Q: What is the target?

A: ThiS, a small sulfur carrier protein of thiamine biosynthesis.

Q: Here is its sequence: MIAIKVNQEDHHILENITLQEFVENLKIQTNGIAIAINNTVVKKTDWSSRLLQNNDDILIIKSTQGG

And the starting antibody Fv: VH: EVQLVESGPGLVQPSQSLSITCTVSGFSSSLDAVHWVRQSPGKGLEWLGVILFLDWKYYNAAFISRLSITKDNSKSQVFFKMNSLQPNDTAVYYCDRRDISPGGKRYWGQGTLVTVSA VL: DVLMTQSPLSLPVSLGDQASISCRSSQTLPDSNGGSFLEWYLQKPGQSPKLLIYKANNKFYGVPDRFSGSGSGTDFTLKISRVEAEDLGVYYCFQSSQNTGTFGGGTKLEIK

Modelled complex:
């Protein structure tokens, strides 16, 4: 288990989870979102290779609002 | 302990709108999904829709023209609104909160009966 | 829309019997992170549904070992190795691919 922060909320997740896998568990549409880890934007092409680490500070931003 | 309570009107006249509030007491996370499900008397479960993280919403296609789900995270409330009710919309309406955590916990409300008079 | 077809609609058993309930989807359910987004619920009279199995074959917290789920693609099965009185009620499968959901029609597990 590792500790991460997502949009200022603390969470505990299994080790060896990629950012792509984490986002898939949220079940939101990935078009129109941007993600930063530790204040650095992670390009969508890098989500599958970015392994989440203990104390990662993750910010997920929606660029459009759905109804 | 996390609890969900549906608060609805009980009785609704035909063609009126239904509003139900699902209130989460105890711990709640903005990452959690809240699903809405109904069950007509003597029938099976019917999925109506979901509101997700960042207010993404998905609705059952049969209900999309008359259903609206919204939330207020500061109050830990999710709002269900359905327009143009008819007698066959009589059902017990449930909210179902799903944790994002691995093996995610599920919290169902007790359900609220909504009767649409004939 | 994904349709879920459960069979049988009614399953009469004696206590101690093995029970098997089938659920079939109209479309292949994608396998993601070790399982399809397919769940099994039990609803007892007067109660909210209770989750038994998630991602096709994972037992939910507190669910007895006599329950098991299996299947992939379009065919999914819930098995109860030895039915107890507390297992009686209506069982539903549920799919949630791409965040839209569909319940099966239900299977009533009841005493012969």
């Amino acid at each position: 288990m590792i500790a991460i922060k997502v949009n200022q909320e603390d969470h505990h997740i299994l080790e060896n989870i990629t950012l792509q896998e984490f986002v898939e568990n949220l079940k939101i549409q990935t078009n129109g979102i941007a993600i930063a880890i530790n204040n650095t934007v992670v390009k969508k092409t890098d989500w599958s290779s970015r392994l989440l680490q203990n104390n990662d500070d993750i910010l997920i931003i929606k660029s459009t609002q759905g109804g | 302990e996390v609890q969900l309570v549906e608060s609805g009107p009980g009785l609704v006249q035909p063609s009126q709108s239904l509003s139900i509030t699902c209130t989460v007491s105890g711990f709640s996370s903005s990452l959690d999904a809240v699903h809405w499900v109904r069950q007509s008397p003597g029938k099976g479960l019917e999925w109506l829709g979901v509101i997700l993280f960042l207010d993404w919403k998905y609705y059952n296609a049969a209900f999309i023209s008359r259903l609206s789900i919204t939330k207020d995270n500061s109050k830990s409330q999710v709002f269900f609104k359905m327009n143009s009710l008819q007698p066959n919309d009589t059902a017990v309406y449930y909210c179902d909160r799903r944790d994002i955590s691995p093996g995610g916990k599920r919290y169902w409300g007790q359900g609220t009966l909504v009767t649409v008079s004939a | 829309d994904v349709l879920m077809t459960q069979s049988p609609l009614s399953l009469p058993v004696s206590l101690g019997d093995q029970a098997s309930i089938s659920c079939r989807s109209s479309q292949t359910l994608p396998d993601s992170n070790g399982g399809s987004f397919l769940e099994w619920y039990l609803q007892k009279p007067g109660q909210s549904p209770k989750l038994l199995i998630y991602k096709a074959n994972n037992k939910f917290y507190g669910v007895p070992d006599r329950f098991s789920g299996s299947g992939s693609g379009t065919d999914f099965t819930l098995k109860i190795s030895r039915v107890e009185a507390e297992d009686l009620g209506v069982y539903y499968c549920f799919q949630s691919s791409q965040n839209t959901g569909t319940f099966g029609g239900g299977t009533k597990l009841e005493i012969k």

Where does the antibody sit?

A: On a helix spanning target Q20 to L26, the following loop and neighboring strands. Heavy L31, F53 and I100 cover hydrophobic residues such as target V6, L26 and I60, while the light chain meets E21 and K27. Numbering is sequential along each chain; antibody residues are marked heavy or light, and the rest are the target's. All structures and outcomes here are computed, not measured.

Q: Each step edits the reference, the best design so far. Imagine it with heavy W56->S/light N99->Y. How does affinity compare?

A: Predicted affinity is comparable, so the reference stays. Heavy W56 lies against target I28, Q29 and K62, whereas serine keeps only I28. Light Y99 turns a faint touch on K27 into packing. The effects may cancel, or both be small.

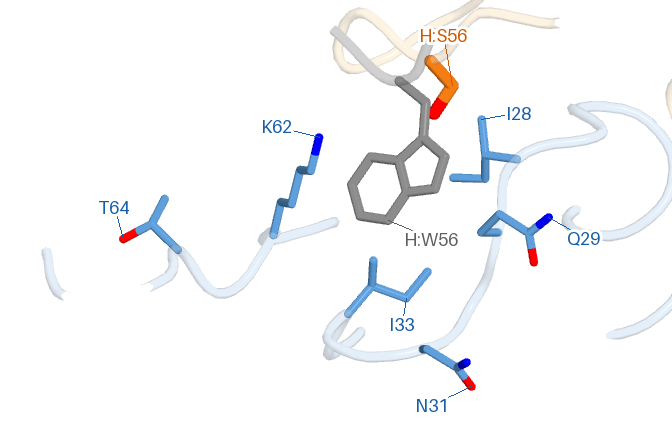
Heavy W56->S near target I28, Q29 and K62, with the old side chain gray, the new one orange and target residues blue. These views use one predicted model apiece and draw its polar contacts as dashes; only those that persist from model to model count as bonds in the text.

Q: What does heavy S29->R/light S32->A do to binding?

A: It leaves predicted binding about unchanged and is not kept. Heavy R29 only grazes target E9, where serine makes a hydrogen bond, and light A32 gives up a marginal contact with E24. Neither serine seems essential here.

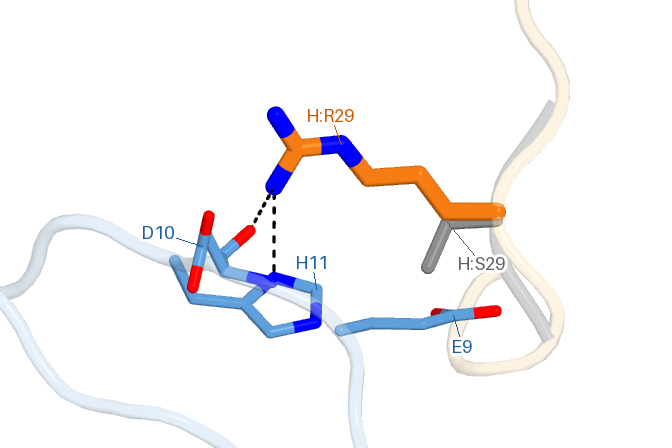
Heavy S29->R beside target E9, D10 and H11.

Q: How would binding shift with heavy A33->P/R98->E?

A: It is predicted to strengthen greatly, and this becomes the reference. Neither old residue has a steady target contact. Heavy E98, in CDR-H3, now packs against target K27 and forms a salt bridge, while heavy P33 brushes L26. Light S32 gains a hydrogen bond to E24, though heavy S29 loses its bond to E9. Putting a negative charge in place of a positive one near lysine is the likeliest cause, but proline may also help by stiffening CDR-H1.

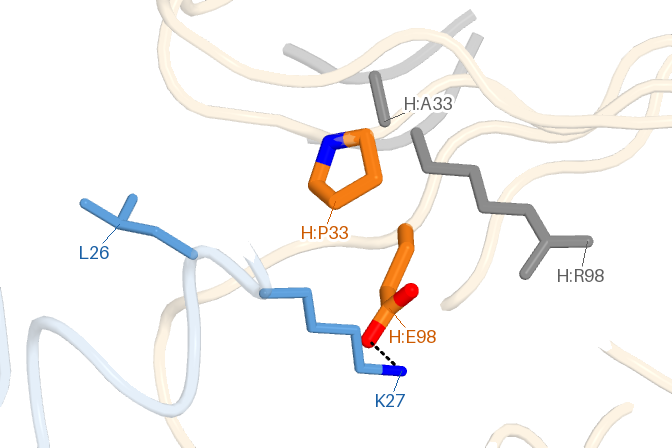
Heavy A33->P/R98->E with target L26 and K27.

Q: Consider heavy L52->F/light F37->W. Does it raise, lower or preserve binding?

A: It lowers predicted binding sharply and is dropped. Heavy L52, in CDR-H2, rests on target K27 and I28, but phenylalanine retains only K27. Light W37 adds N25 to its K27 contact. Larger rings may crowd this lysine.

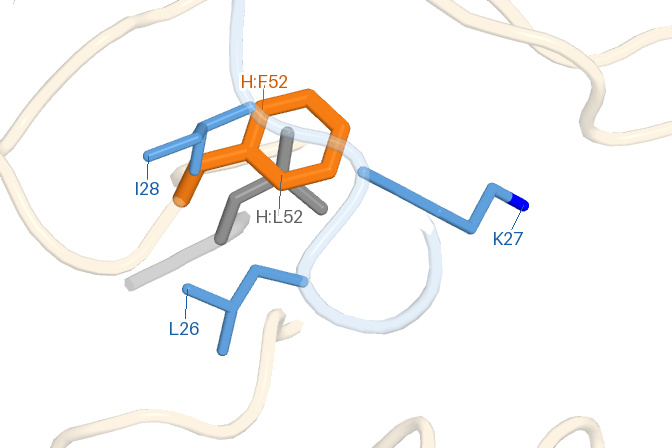
Heavy L52->F next to target L26, K27 and I28.

Q: Rank heavy L52->F/F53->W against the reference.

A: The reference is predicted to bind far more strongly and stays. Its heavy F53 nestles among target N7, L26, I28 and I60. The variant cannot be placed reliably on the target, so overfilling this patch is only a guess.

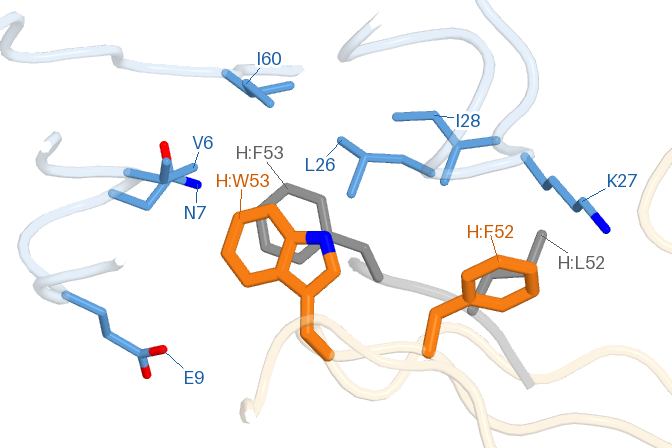
Heavy L52->F/F53->W near target L26, K27, I28 and I60.

Q: Is heavy L52->M/I100->L likely to gain or lose affinity?

A: It is predicted to lose a great deal and is discarded. Like phenylalanine, heavy M52 misses target I28. In CDR-H3, heavy I100 sits on F22, N25 and L26, while leucine trades F22 for K27. Both edits stay hydrophobic, so shape probably matters.

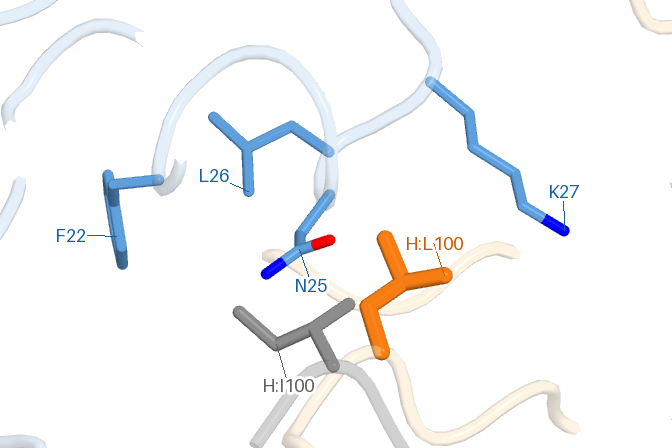
Heavy I100->L against target F22, N25, L26 and K27.

Q: Imagine heavy L31->V/I100->N. How does affinity compare?

A: Predicted affinity is much lower, so the reference holds. Heavy V31 keeps leucine's partners, target V6, H11 and L26. Heavy N100 hydrogen-bonds to N25 but leaves F22 and L26, and heavy E98 stops packing on K27. A polar amide seems a poor cover for that hydrophobic surface, though the shorter valine could contribute.

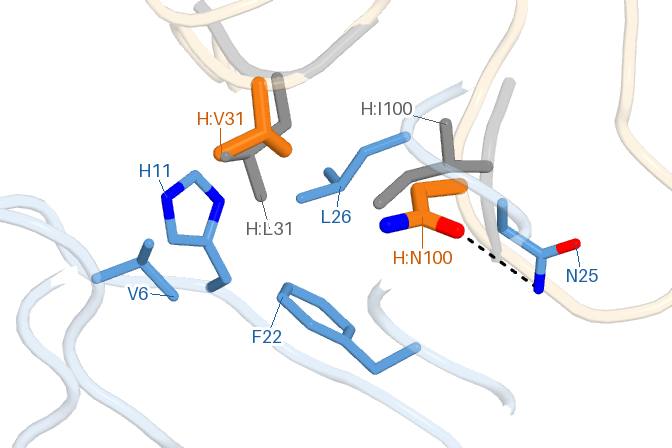
Heavy L31->V/I100->N with target V6, H11, F22, N25 and L26.

Q: What does heavy Y58->Q/S101->L do?

A: It impairs predicted binding and is set aside. Heavy Y58 hydrogen-bonds to target Q29, while glutamine finds no steady partner. Heavy L101 packs on I13 and F22, where serine only skims H12 and I13, but heavy I100 loses F22. The leucine may simply displace its neighbor.

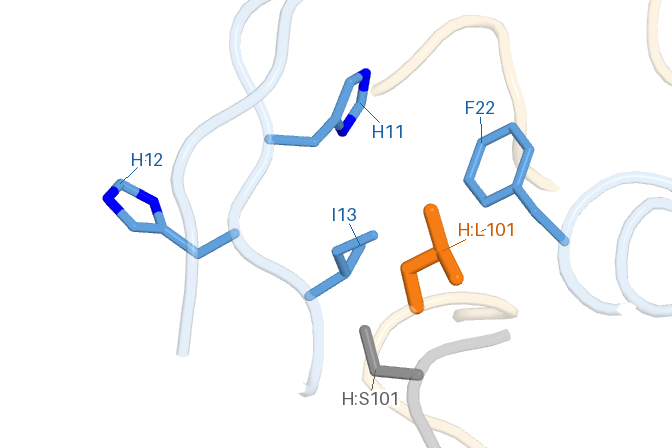
Heavy S101->L near target H12, I13 and F22.

Q: How would binding shift with heavy F53->L/Y58->R?

A: It is predicted to weaken, so neither edit is kept. Heavy L53 holds target I28 and I60 but lets go of N7 and L26, and heavy R58 merely grazes Q29. A less complete cover and the lost hydrogen bond could each be responsible.

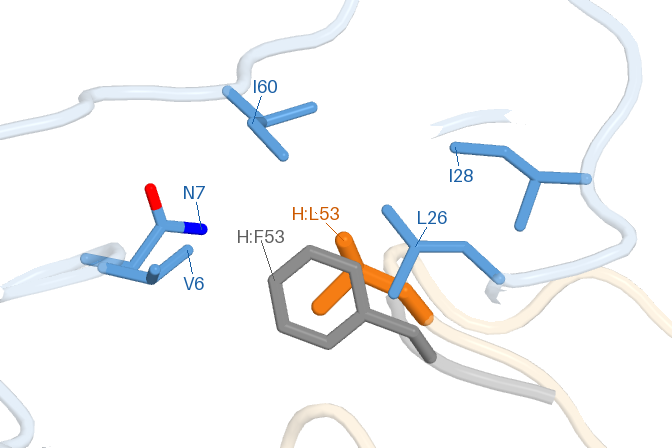
Heavy F53->L among target N7, L26, I28 and I60.

Q: Consider heavy W56->E/I100->V. Is binding raised, lowered or preserved?

A: Predicted binding rises, making this the reference. Heavy W56 by now packs on target Q29, G32, I33 and K62. Glutamate instead lies along I28 and Q29, hydrogen-bonds to the Q29 backbone and forms a salt bridge with K62, although heavy L54 loses its backbone bond to that lysine. Heavy V100, beta-branched like isoleucine, keeps F22, N25 and L26 and adds a backbone hydrogen bond to N25. Either edit could carry the gain.

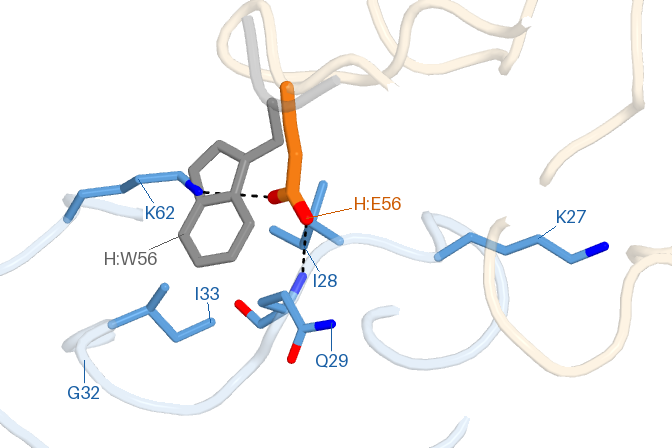
Heavy W56->E beside target I28, Q29 and K62.

Q: Rank heavy S30->Y/Y58->F against the reference.

A: The reference is predicted to be far stronger and remains. Heavy Y30 packs on target E9 in place of serine's hydrogen bond, and heavy F58, lacking a hydroxyl, cannot bond to Q29. These polar partners appear to prefer hydrogen bonds to aromatic bulk.

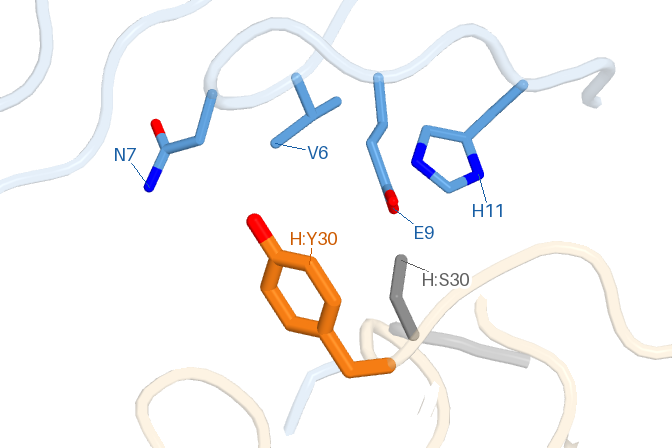
Heavy S30->Y near target V6, N7, E9 and H11.

Q: Would heavy L31->Y/light S32->N gain or lose affinity?

A: A large loss is predicted, and it is dropped. Heavy Y31 keeps leucine's contacts with target V6, H11, F22 and L26, even adding a hydrogen bond to H11. Light N32 brushes E24 as serine does. The contacts do not explain this outcome.

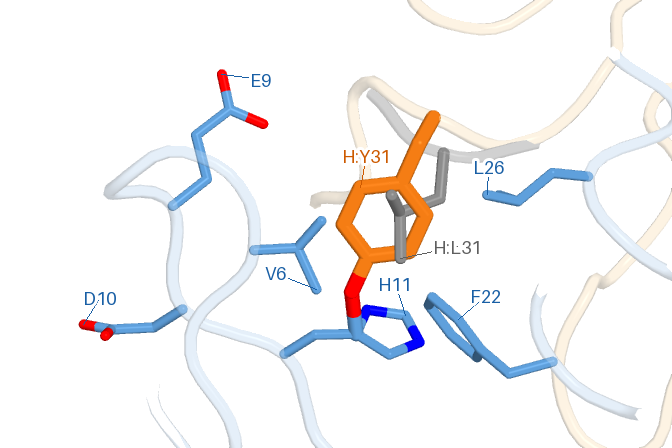
Heavy L31->Y with target V6, H11, F22 and L26.

Q: Imagine heavy P102->T/light N33->V. How does affinity compare?

A: Predicted affinity is higher, and this becomes the reference. Heavy T102 only skims target M1 and L14, whereas proline packs on L14. In CDR-L1, light N33 scarcely reaches E24, but valine packs on E21 and bonds to E24 through its backbone. Light K55 also gains a hydrogen bond to N25. A closer fit of the light chain to the helix is a plausible cause, though threonine may help by freeing CDR-H3.

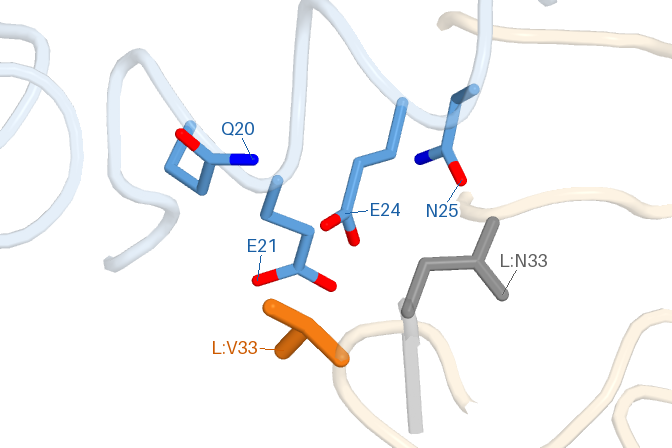
Light N33->V by target Q20, E21, E24 and N25.

Q: What does heavy S101->A/light F37->W do?

A: Predicted binding barely moves, so the reference stays. Heavy A101 preserves the packing on target I13 and the backbone-to-backbone bond with L14, which needs no hydroxyl. Light W37 again adds N25 to K27. Its apparent harmlessness here points to heavy L52->F in their earlier pairing, although the reference has since changed.

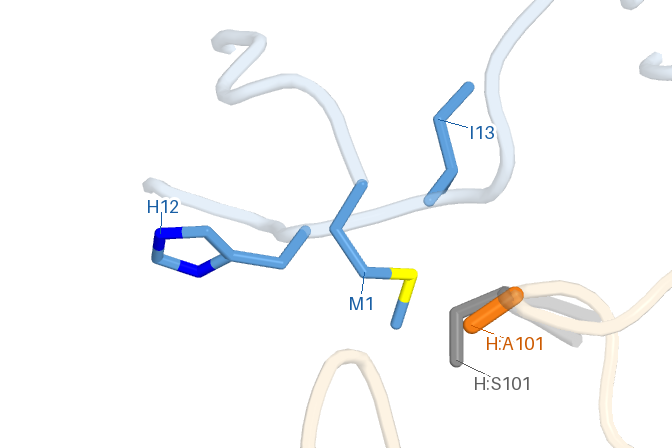
Heavy S101->A near target M1, H12 and I13.

Q: How would binding shift with heavy E56->M/R106->N?

A: It is predicted to weaken and is not kept. Heavy M56 packs on target I28, Q29 and K62 but forfeits glutamate's salt bridge and hydrogen bond. Heavy N106 removes a positive charge near K27 and makes no steady contact. That relief should help, so losing glutamate is the likelier cause.

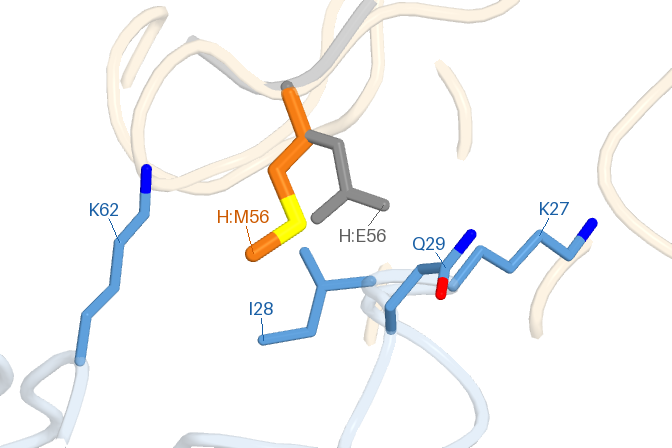
Heavy E56->M alongside target I28, Q29 and K62.

Q: Which design is best overall?

A: The one carrying heavy A33->P/W56->E/R98->E/I100->V/P102->T and light N33->V. It is predicted to bind far better than the start, with a confidently modelled interface.

Its sequence is: VH: EVQLVESGPGLVQPSQSLSITCTVSGFSSSLDPVHWVRQSPGKGLEWLGVILFLDEKYYNAAFISRLSITKDNSKSQVFFKMNSLQPNDTAVYYCDREDVSTGGKRYWGQGTLVTVSA VL: DVLMTQSPLSLPVSLGDQASISCRSSQTLPDSVGGSFLEWYLQKPGQSPKLLIYKANNKFYGVPDRFSGSGSGTDFTLKISRVEAEDLGVYYCFQSSQNTGTFGGGTKLEIK

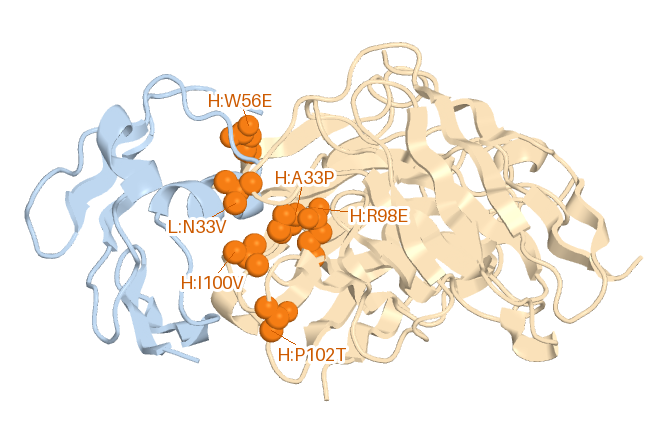
The final complex, with the target pale blue, the antibody pale orange and side chains that differ from the start as orange spheres.

Q: What does this target want from a binder?

A: The predictions favor a closely fitted hydrophobic center bordered by acidic residues, though paired edits leave individual credit uncertain. Heavy L31, L52 and F53, with a beta-branched valine or isoleucine at heavy 100, cover target V6, F22, L26, I28 and I60. Glutamates at heavy 98 and 56 answer target K27 and K62.

Around the rim, they favor hydrogen-bonding side chains, heavy S30 for target E9 and heavy Y58 for Q29, along with valine at light 33 against the helix. A small residue at heavy 101 suffices for the backbone pairing with L14.

They disfavor larger rings at heavy 30, 31, 52 and 53, leucine or asparagine at heavy 100, and giving up the K62 salt bridge. Even conservative swaps in the center accompany predicted losses, so keeping its shape looks safer than adding bulk.